Editing a minibinder against a Verrucomicrobiota response regulator

The target is a response regulator from a Verrucomicrobiota bacterium, possibly a single domain of it: MKSESNQRTVGLMTEGERSLYILVVEDHPDTRRALEMFLQALGHELKLASDVKAALDLAAAGRRFDLLLSDLRLPDGNGWDLLRRLEESGRRPQQAIAISGWSSENDLAKSKGAGFRAHLIKPLAPETLIAALVEVTEAILSEERTEAVQDYTAEIDSSRRTDA

The starting design is a 77-residue minibinder: EREEREERYRREFLEVVEELAKAVDSKEAEKVVKKLIEDYERYRRYRGFEAKEFYMQILIYFARILLKRLKKKKKKR

The site is mostly helical. The target's Ala34, Leu35, Met37, Phe38, Ala41 and Leu42 form a nonpolar surface that extends to Pro126 and Ile130, with Asp30 and Arg33 toward one end and Leu12 and Met13 toward the other. The binder meets it mainly with helix 3 and the preceding loop.

All structures and outcomes here are computed predictions, not experimental measurements. Each round edits the binder and is compared with the reference, the best design up to that point.

Round 1. What does p.Ala51Ile, early in helix 3, do to binding? Result: Predicted affinity decreases sharply, and the edit is dropped. Ala51 rests against the target's Asp30, whereas the variant has no reliable modelled pose. A branched side chain probably needs more room than this spot offers.

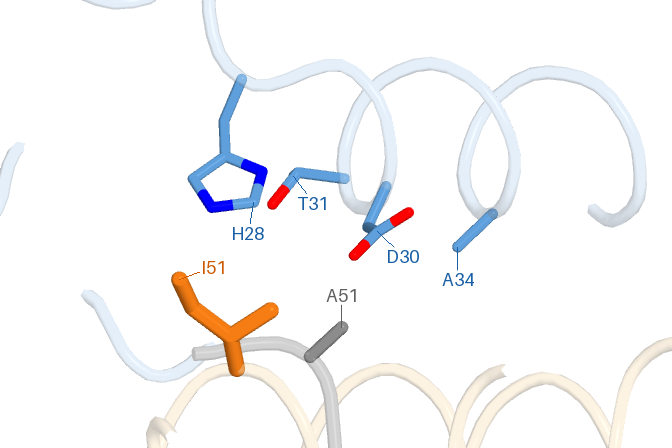
The p.Ala51Ile edit near target His28, Asp30, Thr31 and Ala34, with the old side chain gray, the new one orange and target residues blue. Throughout, dashed lines are the polar contacts of just the one model drawn; the text counts only contacts that most of the models share.

Round 2. How does p.Glu1Ser, at the amino terminus, fare? Result: It is predicted to be neutral and is not kept. Neither residue makes lasting contact with the target, so removing this charge seems to matter little.

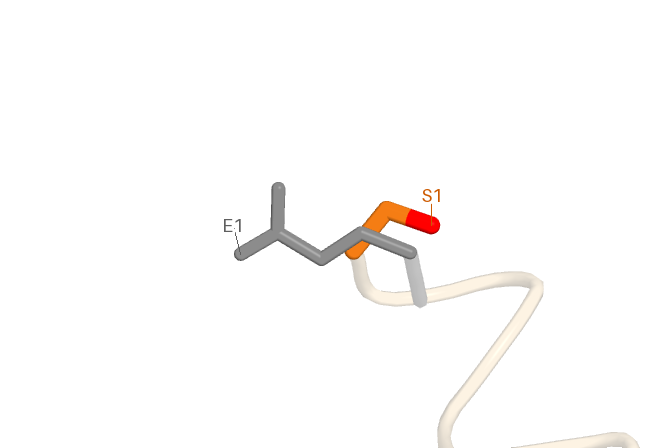
The p.Glu1Ser edit, with no target residue near enough to draw.

Round 3. What follows from p.Phe54Arg in helix 3? Result: The edit is predicted to be strongly deleterious and is discarded. Phe54 nestles among the target's Ala34, Leu35, Leu124, Ala125 and Pro126. With arginine the binder cannot be placed confidently, plausibly because a charge is costly to bury in this nonpolar pocket.

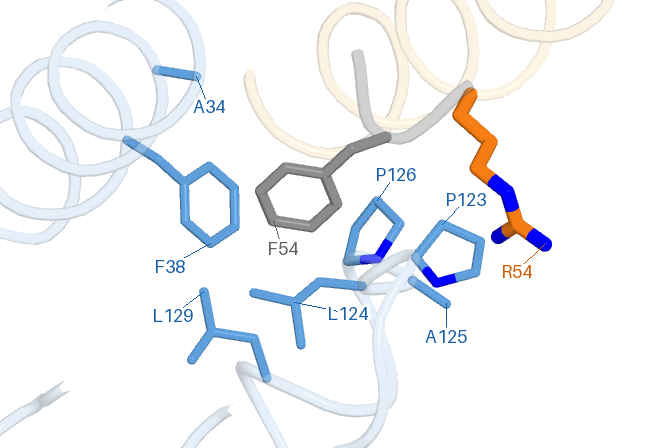
The p.Phe54Arg edit near target Ala34, Phe38, Leu124 and Pro126.

Round 4. What about p.Phe54Tyr with p.Ile65Leu, both in helix 3? Result: Predicted affinity is lower, so the reference stands. Tyrosine brings a hydroxyl to the oily pocket around Phe54, while Ile65 has no stable target contact to lose. The hydroxyl is the likelier cause, but the pose is uncertain and the edits are not separated.

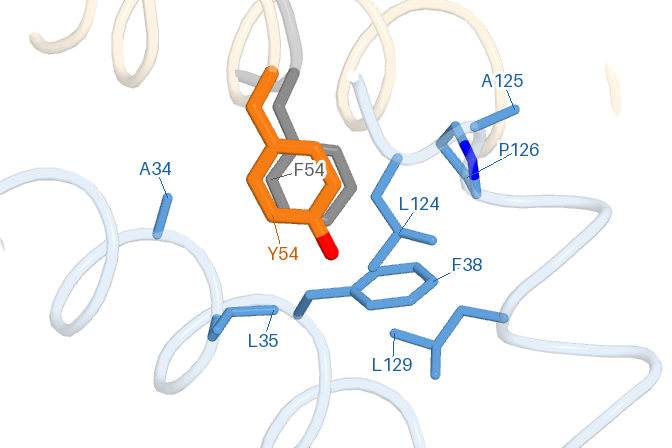
The p.Phe54Tyr edit near target Ala34, Leu35, Phe38 and Pro126.

Round 5. How do p.Glu28Tyr, p.Lys35Glu and p.Leu36Met act together in helix 2? Result: The set is computed to be unfavorable and is left behind. None of the original residues consistently touches the target, and the variant gives no dependable pose, so contacts do not explain the loss.

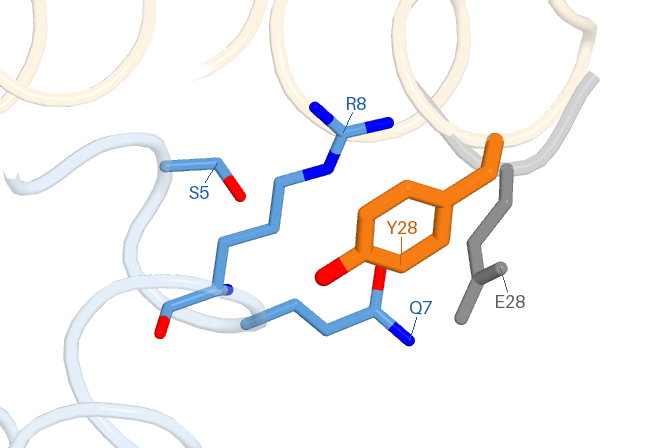
The p.Glu28Tyr edit, laid onto the earlier design's pose, near target Ser5, Gln7 and Arg8.

Round 6. What happens with p.Tyr46Phe, in the loop before helix 3? Result: Predicted affinity increases, and the variant becomes the reference. Tyr46 lies against the target's Asp30 and hydrogen-bonds to its backbone. Phe46 gives up that bond but touches both Asp30 and Arg33, while the backbone of binder Arg47 gains a hydrogen bond to Asp30. Removing the hydroxyl may let the loop settle more snugly.

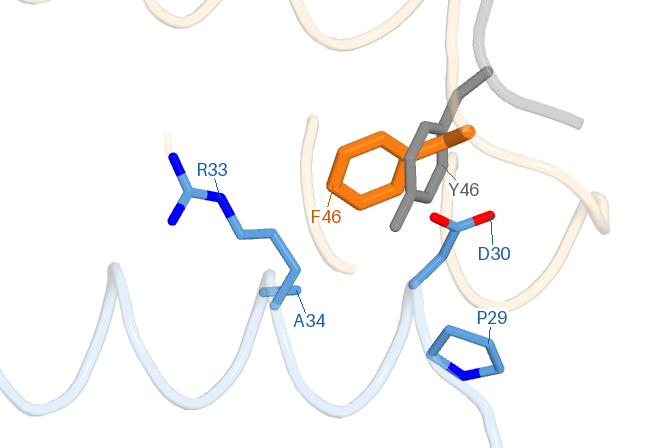
The p.Tyr46Phe edit near target Pro29, Asp30, Arg33 and Ala34.

Round 7. Where does p.Phe46Leu, at the same loop position, lead? Result: It is predicted to impair binding, so Phe46 stays. Leucine still meets the target's Asp30 but no longer reaches Arg33. A broad, flat ring seems to span the two better than a shorter aliphatic group.

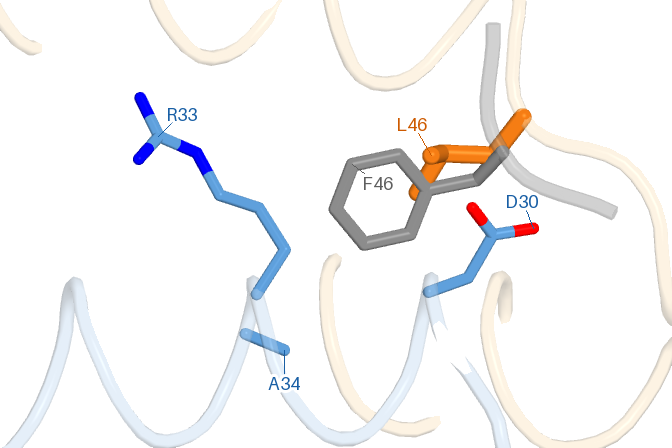
The p.Phe46Leu edit near target Asp30, Arg33 and Ala34.

Round 8. What comes of p.Glu28Phe in helix 2 with p.Tyr55Asn and p.Arg69Tyr in helix 3? Result: Predicted affinity is much lower, and none is retained. In the reference, Glu28 only grazes the target's Arg8, but Tyr55 covers its Ala34 and Met37. Arg69 leans on target Leu12, hydrogen-bonds to the backbone of Gly11 and Leu12, and forms a salt bridge with Glu15. Losing the ring at 55 or the charge at 69 could each hurt, but the pose is unresolved and no single edit can be blamed.

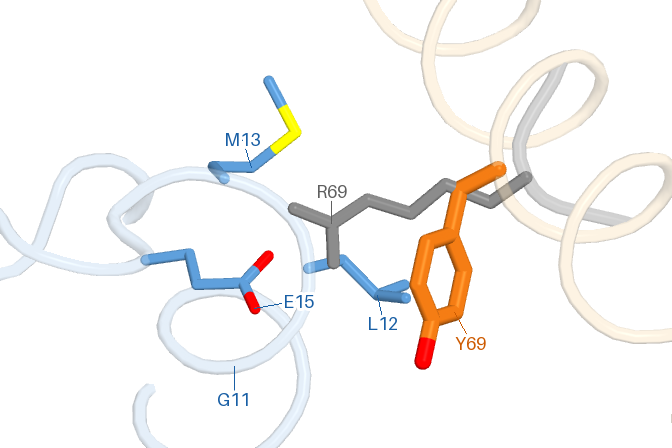
The p.Arg69Tyr edit, laid onto the earlier design's pose, near target Gly11, Leu12, Met13 and Glu15.

Round 9. What is the effect of p.Val32Ile and p.Asp39Glu in helix 2? Result: Predicted affinity is essentially unchanged, and the reference holds. Position 32 touches the target's Leu12 either way. Glu39 keeps the aspartate's contact with target Met37 and adds a salt bridge to Arg33. The new ion pair brings no evident net gain, perhaps because water competes for both charges.

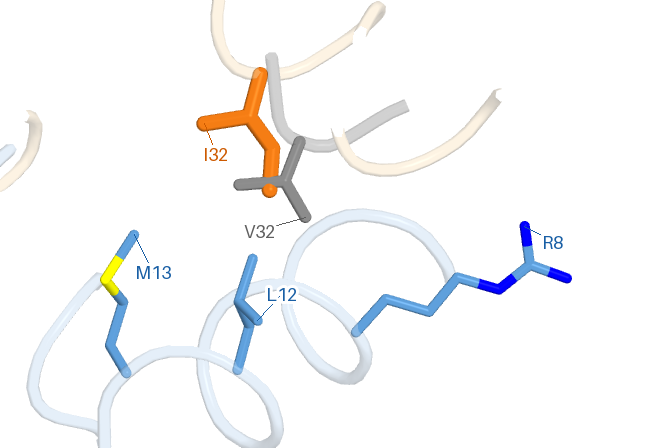
The p.Val32Ile edit near target Arg8, Leu12 and Met13.

Round 10. How does the binder respond to p.Val32Leu in helix 2 plus p.Phe62Thr and p.Arg69Pro in helix 3? Result: The trio is computed to be highly unfavorable and is rejected. In the reference, Val32 meets the target's Leu12, and Phe62 sits against its Met13, Phe38, Ala41 and Leu42. Threonine offers that patch little nonpolar surface, while proline cannot make Arg69's side-chain bonds and tends to break helices. Either could contribute, though no trustworthy pose emerges to show how.

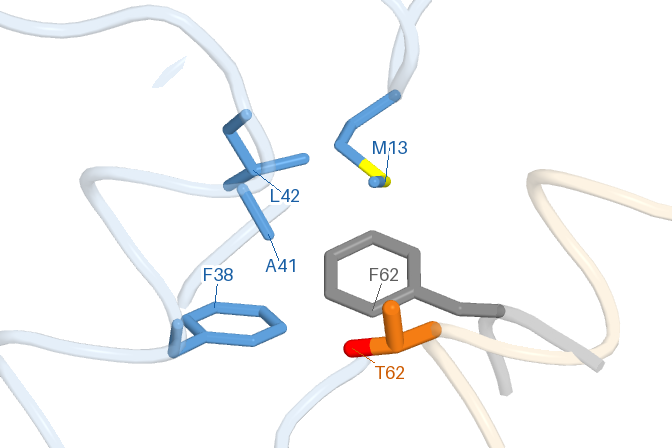
The p.Phe62Thr edit near target Met13, Phe38, Ala41 and Leu42.

Round 11. What does p.Phe54Lys do in helix 3? Result: Predicted affinity decreases steeply, and Phe54 remains. Like arginine, lysine leaves the binder without a convincing pose. All the replacements so far fit the idea that the pocket between the target's Leu35 and Pro126 prefers a wholly nonpolar side chain.

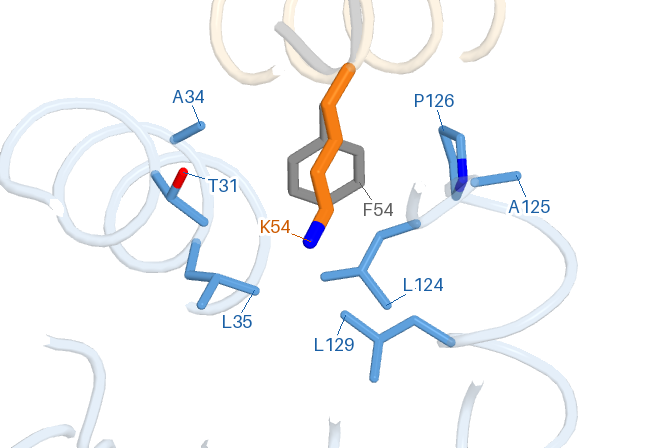
The p.Phe54Lys edit, laid onto the earlier design's pose, near target Ala34, Leu35, Leu124 and Pro126.

Round 12. What happens when p.Phe46Leu in the loop joins p.Leu66Gly in helix 3? Result: The pair is predicted to impair binding severely and is set aside. No reliable pose is found. Because p.Phe46Leu alone costs less, glycine probably adds to the damage: it removes the side chain that contacts the target's Leu12 and may loosen the helix.

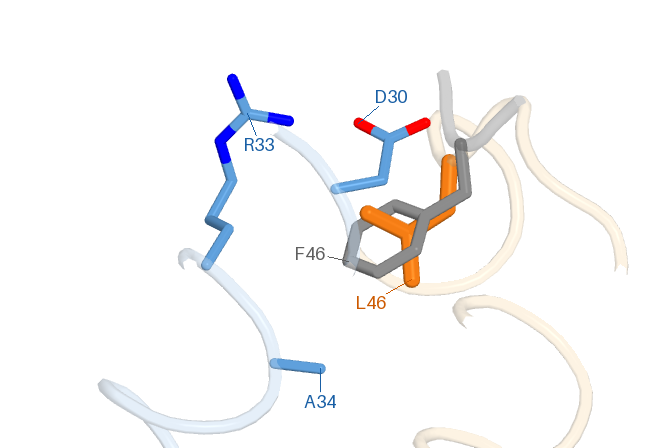
The p.Phe46Leu edit near target Asp30, Arg33 and Ala34.

Round 13. How do p.Arg44Lys in helix 2 and p.Ile65Arg in helix 3 fare? Result: They are predicted to be beneficial, and both enter the reference. Position 44 has no lasting target contact either way. Ile65 touches the target's Met13; Arg65 keeps this, reaches Thr14 and hydrogen-bonds to the Met13 backbone, although binder Val32 loses contact with target Leu12. Arginine's long stem and polar tip may suit this edge of the site, but it is not tested alone.

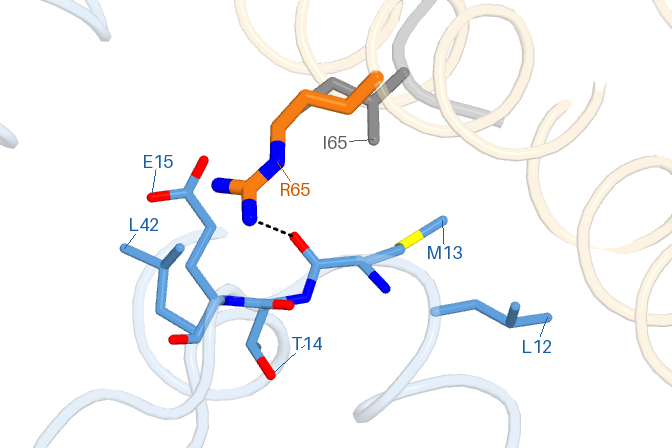
The p.Ile65Arg edit near target Met13, Thr14, Glu15 and Leu42.

Round 14. What does reversing a loop charge with p.Arg47Glu do? Result: The edit is predicted to be neutral and is not carried forward. Both residues hydrogen-bond to the target's Asp30 through their own backbone, which may explain why the side chain matters so little. Binder Val32 regains target Leu12 without a clear benefit.

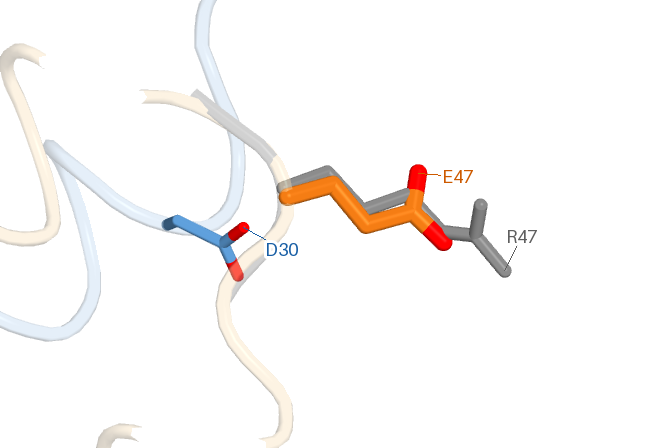
The p.Arg47Glu edit near target Asp30.

Round 15. What comes of p.Phe62Leu in helix 3? Result: Predicted affinity is much higher, making this the new reference. Leu62 retains the target's Met13, Phe38 and Ala41 but lets go of Leu42. Binder Glu28 and Val32 now meet target Leu12, and binder Leu59 reaches target Met37, while Arg65 slips off target Thr14. Leucine may let the helices sit closer than phenylalanine does, while supplying nonpolar bulk that threonine lacks.

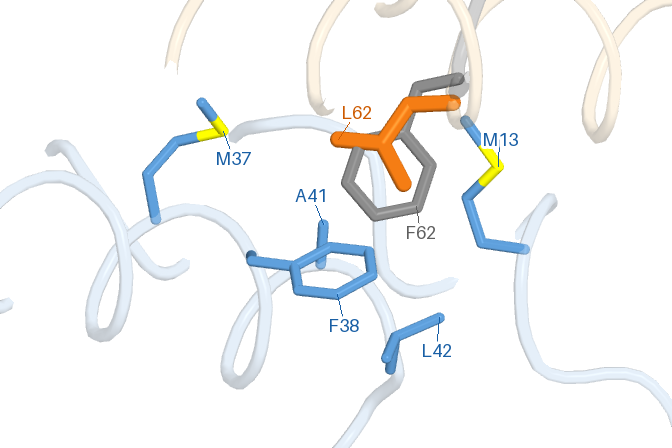
The p.Phe62Leu edit near target Met13, Met37, Phe38, Ala41 and Leu42.

Round 16. What is the outcome of p.Ala23Ile in helix 1 with p.Glu53Leu and p.Ile58Ala in helix 3? Result: Together they are predicted to improve binding, and all are kept. Positions 23 and 53 make no steady target contact before or after. Ile58 touches the target's Ala34, Met37 and Phe38, and Ala58 only Phe38. Yet binder Phe46, Phe54 and Leu62 gain target Ala34, Phe38 and Leu42, respectively, while binder Tyr61 loses target Pro126. The smaller residue may let its neighbors close in, though credit cannot be divided among the edits.

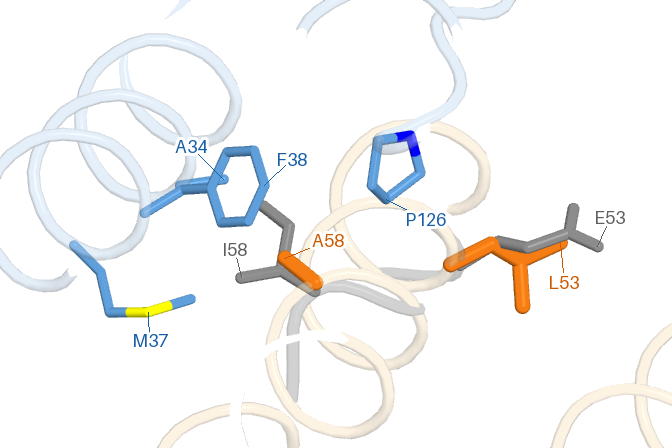
The p.Ile58Ala and p.Glu53Leu edits, with target Ala34, Met37, Phe38 and Pro126.

The best design overall comes from round 16: EREEREERYRREFLEVVEELAKIVDSKEAEKVVKKLIEDYERYKRFRGFEAKLFYMQALIYLARRLLKRLKKKKKKR

It carries p.Ala23Ile, p.Arg44Lys, p.Tyr46Phe, p.Glu53Leu, p.Ile58Ala, p.Phe62Leu and p.Ile65Arg. Its interface is modelled with confidence, and its predicted affinity is far higher than that of the starting design.

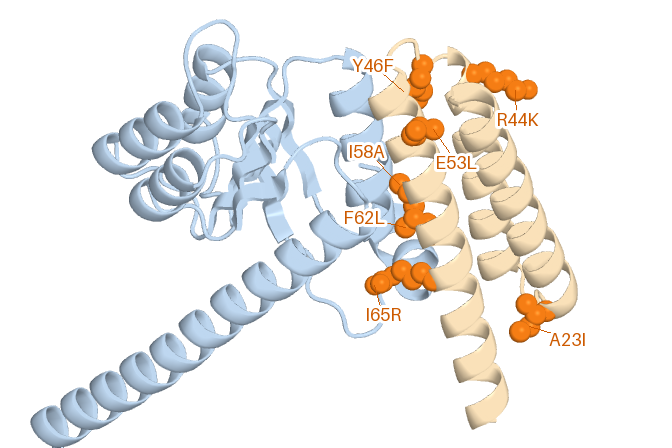
The final complex, with the target pale blue, the binder pale orange and side chains that differ from the start as orange spheres.

What does this target want from a binder? The predictions favor a closely fitted nonpolar face on helix 3: phenylalanine at 54 in the pocket by the target's Leu35 and Pro126, leucine at 62 against its Met13 and Phe38, and small alanine at 51 beside its Asp30. Binder Tyr55, Ala58, Tyr61 and Leu66 complete that face, though none is tested alone.

At one end, the predictions favor phenylalanine at 46 across the target's Asp30 and Arg33, with the loop backbone supplying hydrogen bonds. At the other, the best design uses Arg65 and Arg69 to bond to the target backbone around Met13, and Arg69 now pairs with target Glu17.

The predictions argue against charge at 54, branched bulk at 51, and tyrosine or leucine at 46. Less certainly, since they appear only in combinations, they disfavor tyrosine at 54, asparagine at 55, threonine at 62, glycine at 66, and tyrosine or proline at 69.